# Designing a minibinder against an archaeal VapC toxin

The site on this archaeal VapC family toxin, from a type II toxin-antitoxin system, poses a mixed chemical problem: a small hydrophobic patch lies among interspersed acidic and basic side chains. A binder has to cover the patch while accommodating both kinds of charge.

Target sequence: MRKNPMRLLDSFAWIEYFMGSERGAKVRDYVEGDNPPYTPSICLTEIKSKYLRERKDPTTRIELITERSFIVPIGKEIALLASDIKQKYKLHTIDAVIYATAQHKKLILVTGDKHFKDLPNVEMI

Starting binder, 94 residues: NEEFERDLRRVAEFIRKTKDYKEIEREIEKLANKYKNSKNLYRIAERLLEAFRRINRKRRRRRRRGLKGSFGGGSFYDQMFEVIMGLKRELRAQ

The two are predicted to dock like this:
Amino acid sequence: MRKNPMRLLDSFAWIEYFMGSERGAKVRDYVEGDNPPYTPSICLTEIKSKYLRERKDPTTRIELITERSFIVPIGKEIALLASDIKQKYKLHTIDAVIYATAQHKKLILVTGDKHFKDLPNVEMI
Amino acid sequence: NEEFERDLRRVAEFIRKTKDYKEIEREIEKLANKYKNSKNLYRIAERLLEAFRRINRKRRRRRRRGLKGSFGGGSFYDQMFEVIMGLKRELRAQ
């Protein structure tokens, strides 16, 4: 199959989109385009936690994420794959779960986190 | 009012898909006209129109000044989505 793979946006990508940064310009194309991206469910945790630490209301931004993307839960397969990925690429656990989500769903991970820089199927913003 | 809330969601989707800001304004004006005989819903639709004009005026000023990146909090769609969801929550609280 030679289709252009869909995108998975991590917390970094979403935050850049909401900030309206130059790095977020590419993310805007995915979020507002006709082919909705995917979001790992663990990234909802990260984004909401960031808002709560900053004493800000995350409600509308979480609504936008769930309106404009497909949320991918951490199932058994992704959880176990994440262990292999953690060992192979020396990633911290949450990064390993994020990358495992992308690999399991055959998605291109969109991120600005340099921990992913040299991994296959990553689009650095 | 379920119909009005469906119309608000439809407008949000139109804003996402449409890059012609005059067409967006006309779509919001159509919403206000549709509900002109409901004082409460008309007022909410007019507030949406006012928010659109304010956000669009800021966008136009930013472009004239050549400012790099987005001005003050995200894309036009992100900003309008926040307004629309806020108005929807206010309606539900009534």

All structures here are computed, and the effect of each substitution is inferred from the modelled interface rather than measured. The starting binder meets the target through helix 1, helix 4 and the loop before helix 4. Each mutant is made from, and compared with, the best design so far, called the incumbent.

## 1. S75E

Binder loop residue S75 hydrogen-bonds to target Y17 and E32 and rests against R28. Glutamate here is predicted to destabilize the complex severely. No reliable pose emerges, but a longer, negative side chain plausibly conflicts with target E32.

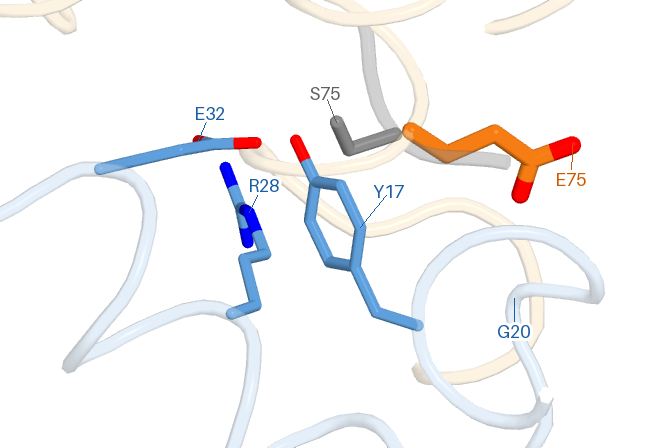
S75E laid onto the incumbent's pose, with the old side chain gray, the new one orange and target Y17, G20, R28 and E32 blue. Here and below, any dashes link polar atoms that lie close in one sampled model; the text follows the consensus of the predictions, so the two can differ.

## 2. D78E, F81L

On helix 4, D78 touches target Y17, F18 and L64 and pairs with R61, while F81 covers target T60, E63, L64 and E67. Predicted affinity is essentially unchanged, and the incumbent stays. E78 keeps the aspartate's partners and L81 retains only target L64, suggesting that the ring's wider reach is dispensable.

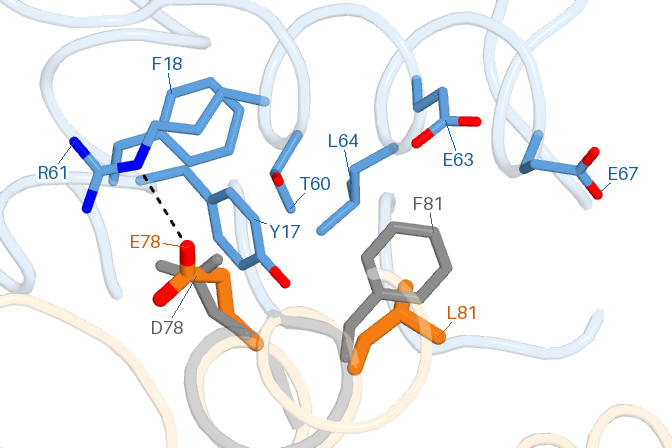
D78E and F81L with target Y17, F18, R61, L64 and E67.

## 3. G86K

G86, in helix 4, has no persistent target contact. Lysine is predicted to improve binding and is carried forward. It finds no steady partner either, so contacts do not explain the gain; replacing glycine may stabilize the helix.

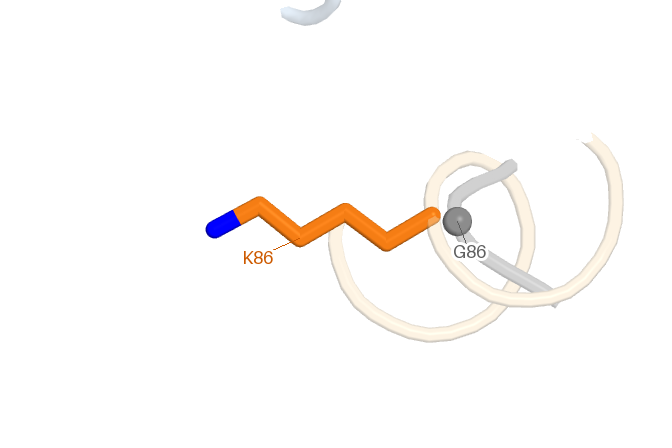
G86K, with no target residue near enough to draw.

## 4. M85L

M85, in helix 4, lies against target T60 and E63. With leucine the modelled interaction gets weaker, and the mutant is dropped. L85 keeps both partners, but binder F81 and R89 lose contacts with target T60, perhaps because the branched side chain shifts its neighbours.

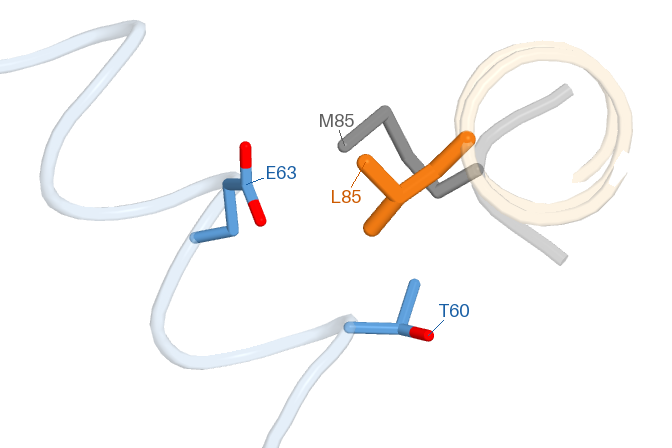
M85L beside target T60 and E63.

## 5. E13R, F81I, E82D

E13, in helix 1, sits near the like-charged target E67. F81 spans target T60, E63, L64 and E67, and its helix 4 neighbour E82 touches target T60. Predicted affinity falls sharply. Without a trustworthy pose, the loss cannot be traced to any one substitution.

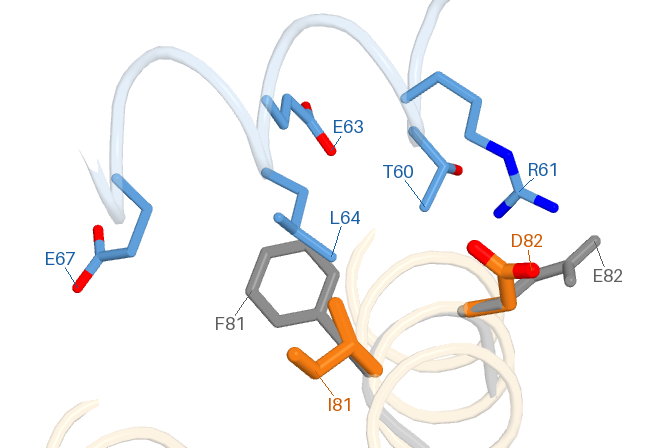
F81I and E82D laid onto the incumbent's pose, near target T60, R61, E63, L64 and E67.

## 6. S38D, D78Q

Loop residue S38 has no steady target partner, while D78 now touches target Y17 and forms a salt bridge with R61. The pair is predicted to stabilize the complex and joins the incumbent. Q78 gives up the salt bridge but lies against target Y17, F18 and L64. A neutral amide may suit this hydrophobic patch better, though S38D could also contribute.

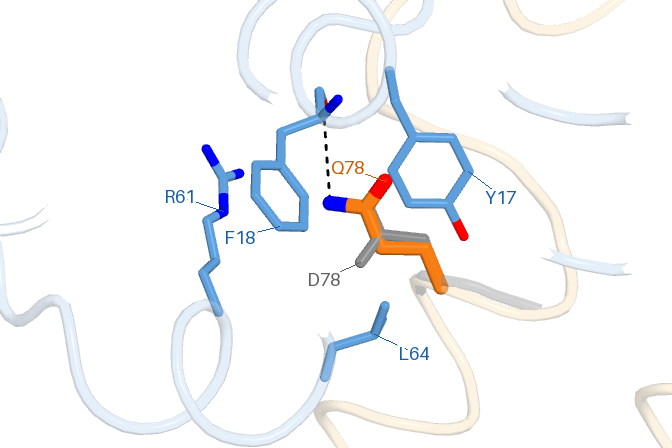
D78Q among target Y17, F18, R61 and L64.

## 7. F81L, K88R

F81 contacts target E63, L64 and E67; K88, further along helix 4, has no lasting contact. The modelled interaction is about as strong as before, so neither substitution is kept. L81 meets target L64 and R68, and R88 bridges to target E63 and E67. Packing lost at binder R16 and Q78 may offset these additions.

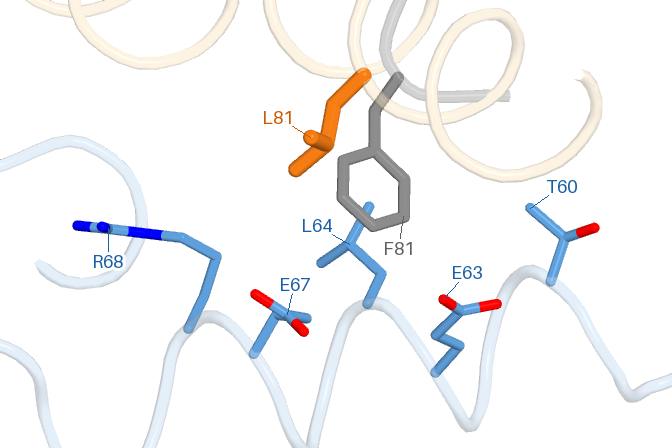
F81L with target E63, L64, E67 and R68.

## 8. R16L, F81H, E82L

R16, in helix 1, hydrogen-bonds to the target backbone at E32 and G33, pairs with D34 and touches E32 and R68. F81 contacts target E63, L64 and E67, while E82 touches target T60 and pairs with R61. The combination is expected to hurt binding badly.

The leucines retain packing but lose the hydrogen bonds and salt bridges, and H81 touches target L64 and hydrogen-bonds to E67. The lost polar contacts are a likely cause, although no substitution is isolated.

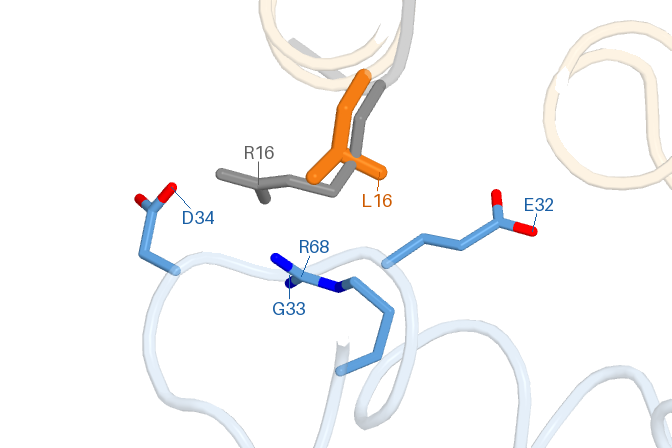
R16L facing target E32, G33, D34 and R68.

## 9. K88R

K88, still without a steady partner, now changes alone. Predicted affinity holds level, and the incumbent stands. R88 forms a salt bridge with target E63, which may be too exposed to water to add much.

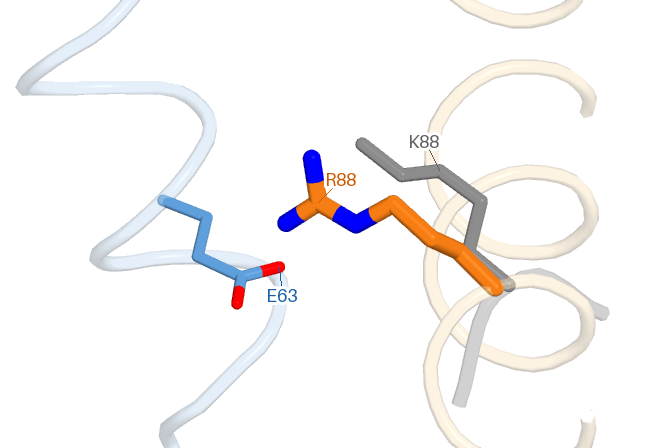
K88R beside target E63.

## 10. S70K, F81L, R89S

Loop residue S70 rests on target G20, F81 contacts target E63, L64 and E67, and R89 in helix 4 grazes target T59, T60 and E63. Little change in binding is predicted, and the mutant is set aside. K70 loses contact, L81 meets target L64 and R68, and S89 only brushes target T59. Binder R92 pairs with target E63, possibly compensating.

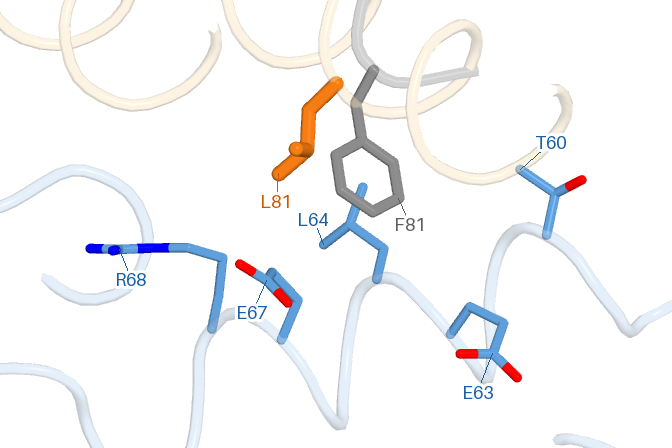
F81L near target T60, E63, L64, E67 and R68.

## 11. N33R, K58E, M85L

Binder N33 (helix 2) and K58 (helix 3) make no steady target contact, and M85 now only skims target T60 and E63. Predicted affinity rises, and all three substitutions are kept.

L85 settles against target T60, E63 and L64, and R89 gains a hydrogen bond to target T60. Binder R33 and E58 still lack partners. Since M85L alone is unfavourable in mutant 4, its effect may depend on the surrounding sequence, or the other two substitutions may supply the gain indirectly.

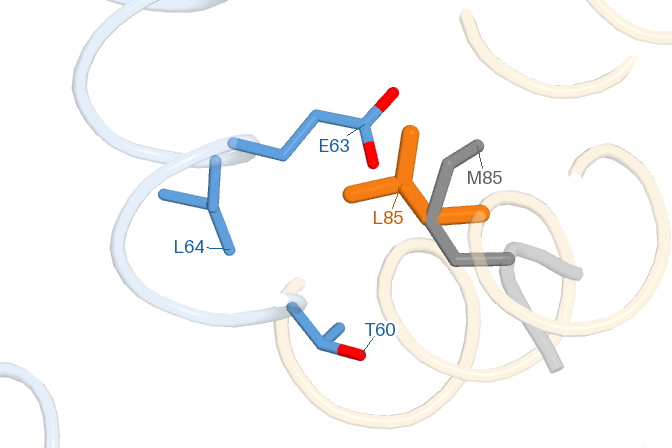
M85L with target T60, E63 and L64.

## 12. Y77E

Y77, in helix 4, leans on target E32. Glutamate is predicted to impair binding greatly. E77 still touches that residue but puts one negative charge beside another, so repulsion and the loss of the ring probably both matter.

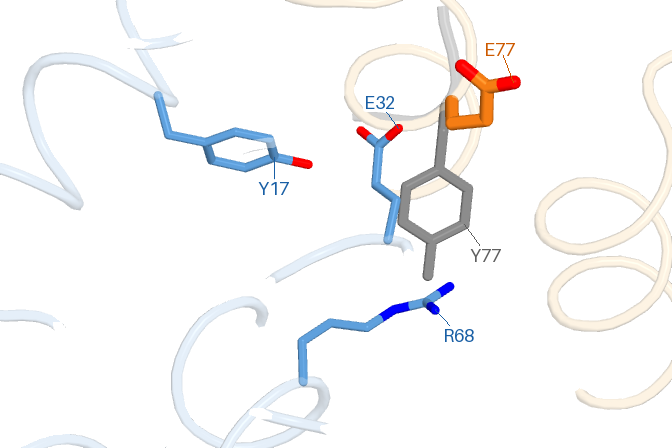
Y77E near target Y17, E32 and R68.

## 13. R16N, K88D

R16 makes its polar contacts with target E32, G33 and D34, while K88 lightly brushes target E63 and E67. The modelled interaction gets much weaker, with no dependable pose. Asparagine probably cannot match arginine's reach or charge, and aspartate would face acidic residues; either could be responsible.

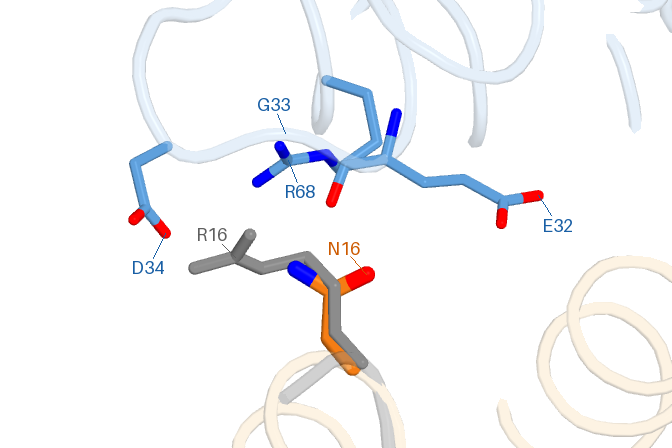
R16N laid onto the incumbent's pose, beside target E32, G33, D34 and R68.

## 14. G74I, F81L, K88R

Loop residue G74 grazes target F18, M19 and G20, F81 lies on target L64, E67 and R68, and K88 skims target E63 and E67. Together the substitutions are predicted to stabilize the complex, and this mutant becomes the incumbent.

I74 makes only glancing contacts, L81 keeps target L64 and R68, and R88 pairs with target E67. The last two substitutions are neutral together in mutant 7, which hints that I74 helps, perhaps by stiffening the loop. However, the rest of the binder has also changed since then.

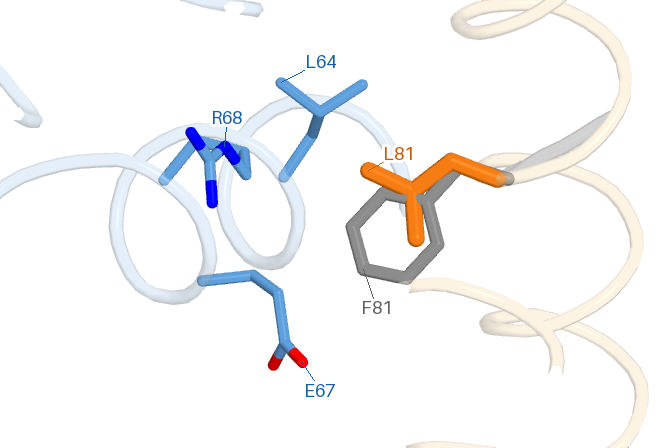
F81L against target L64, E67 and R68.

## 15. I74N, Y77H

I74 lightly touches target F18, M19, G20 and R28, and Y77 rests against target E32 and R68. Predicted affinity falls. N74 gains a hydrogen bond to the backbone of target F18, but H77 loses target R68. The smaller ring may cost more than the new bond returns.

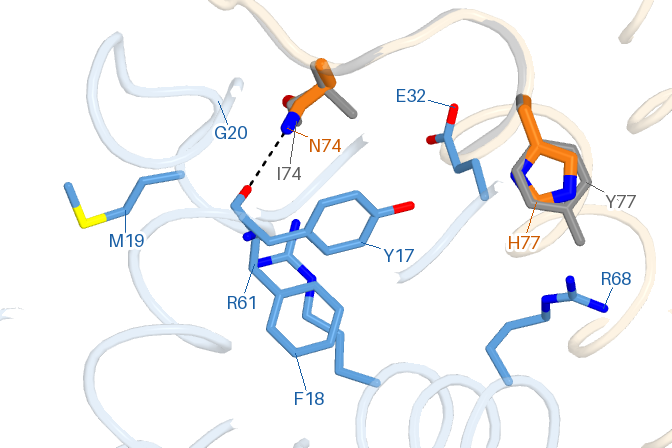
I74N and Y77H with target F18, M19, G20, E32 and R68.

## 16. Y77D, Q78M, E82M

Y77 contacts target E32 and R68. Q78 lies against target Y17 and F18 and hydrogen-bonds to the F18 backbone, while E82 touches target T60 and pairs with R61. This mutant is predicted to destabilize the complex strongly.

D77 has no steady contact, M78 moves to target E32 and R68, and M82 touches target T60 and L64 with no salt bridge. The exchange of partners suggests that helix 4 has shifted.

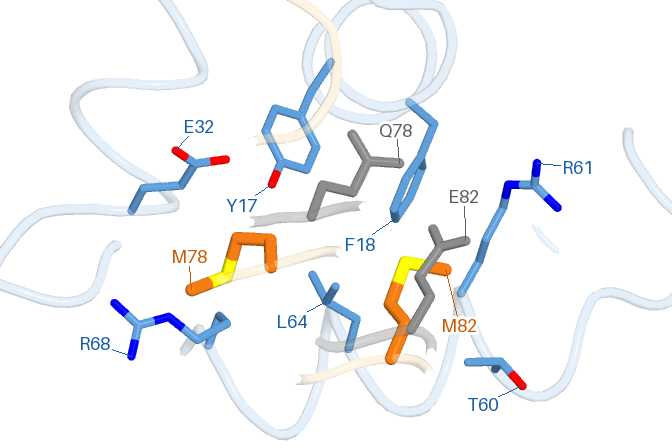
Q78M and E82M among target Y17, F18, E32, T60, R61, L64 and R68.

## 17. R9Q, F71Y, R89P

R9, in helix 1, just reaches target E67, and loop residue F71 touches target E22. R89 contacts target T59, hydrogen-bonds to T60 and pairs with E63. These substitutions are expected to hurt binding. Q9 and Y71 keep their predecessors' contacts, whereas P89 has no steady partner and may distort helix 4, making it the likeliest cause.

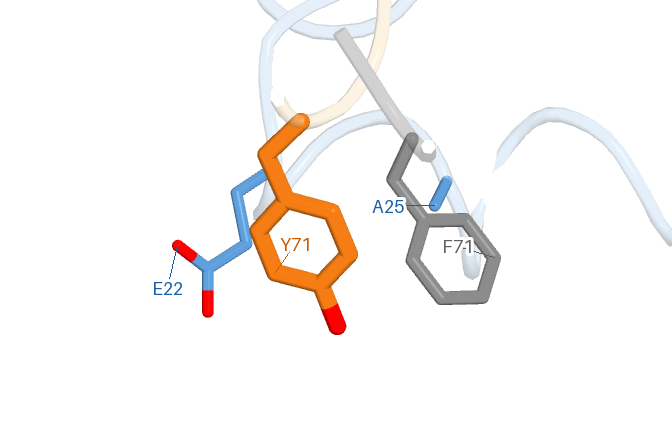
F71Y near target E22 and A25.

## The final design

The best design is mutant 14, predicted to bind far better than the start. It carries N33R, S38D, K58E, G74I, D78Q, F81L, M85L, G86K and K88R.

Final sequence: NEEFERDLRRVAEFIRKTKDYKEIEREIEKLARKYKNDKNLYRIAERLLEAFRRINRERRRRRRRGLKGSFGGISFYQQMLEVILKLRRELRAQ

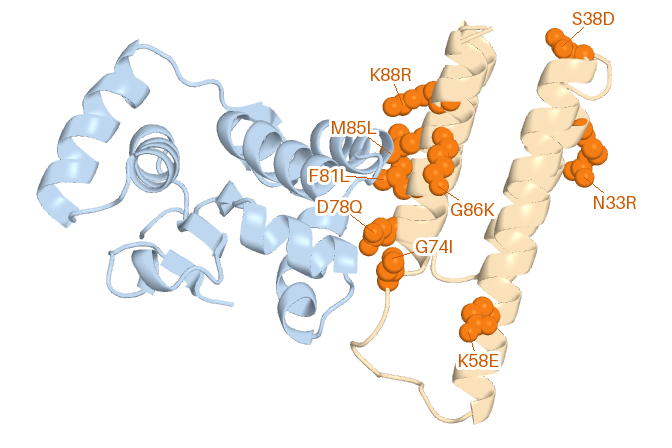
The final complex, with the target pale blue, the binder pale orange and side chains that differ from the start as orange spheres.

## What this target wants from a binder

The predictions favor an uncharged centre on helix 4: tyrosine at 77 against target E32 and R68, glutamine at 78 against target Y17 and F18, and hydrophobic residues at 81 and 85 over target L64. Phenylalanine and leucine both serve at 81, while leucine's value at 85 appears to depend on context.

Around that centre, they favor matched polar partners: binder R16 with target E32, G33 and D34, a small hydrogen-bonding S75 with target E32, E82 with target R61, and R89 with target T60 and E63. An extra salt bridge from position 88 adds little alone, and substitutions without steady contacts, such as G86K, can still help.

The predictions argue most clearly against acidic residues at 75 or 77, beside target E32. Replacing R16, removing the charge at 82 and placing proline at 89 also look unfavourable, though that evidence comes only from combined substitutions.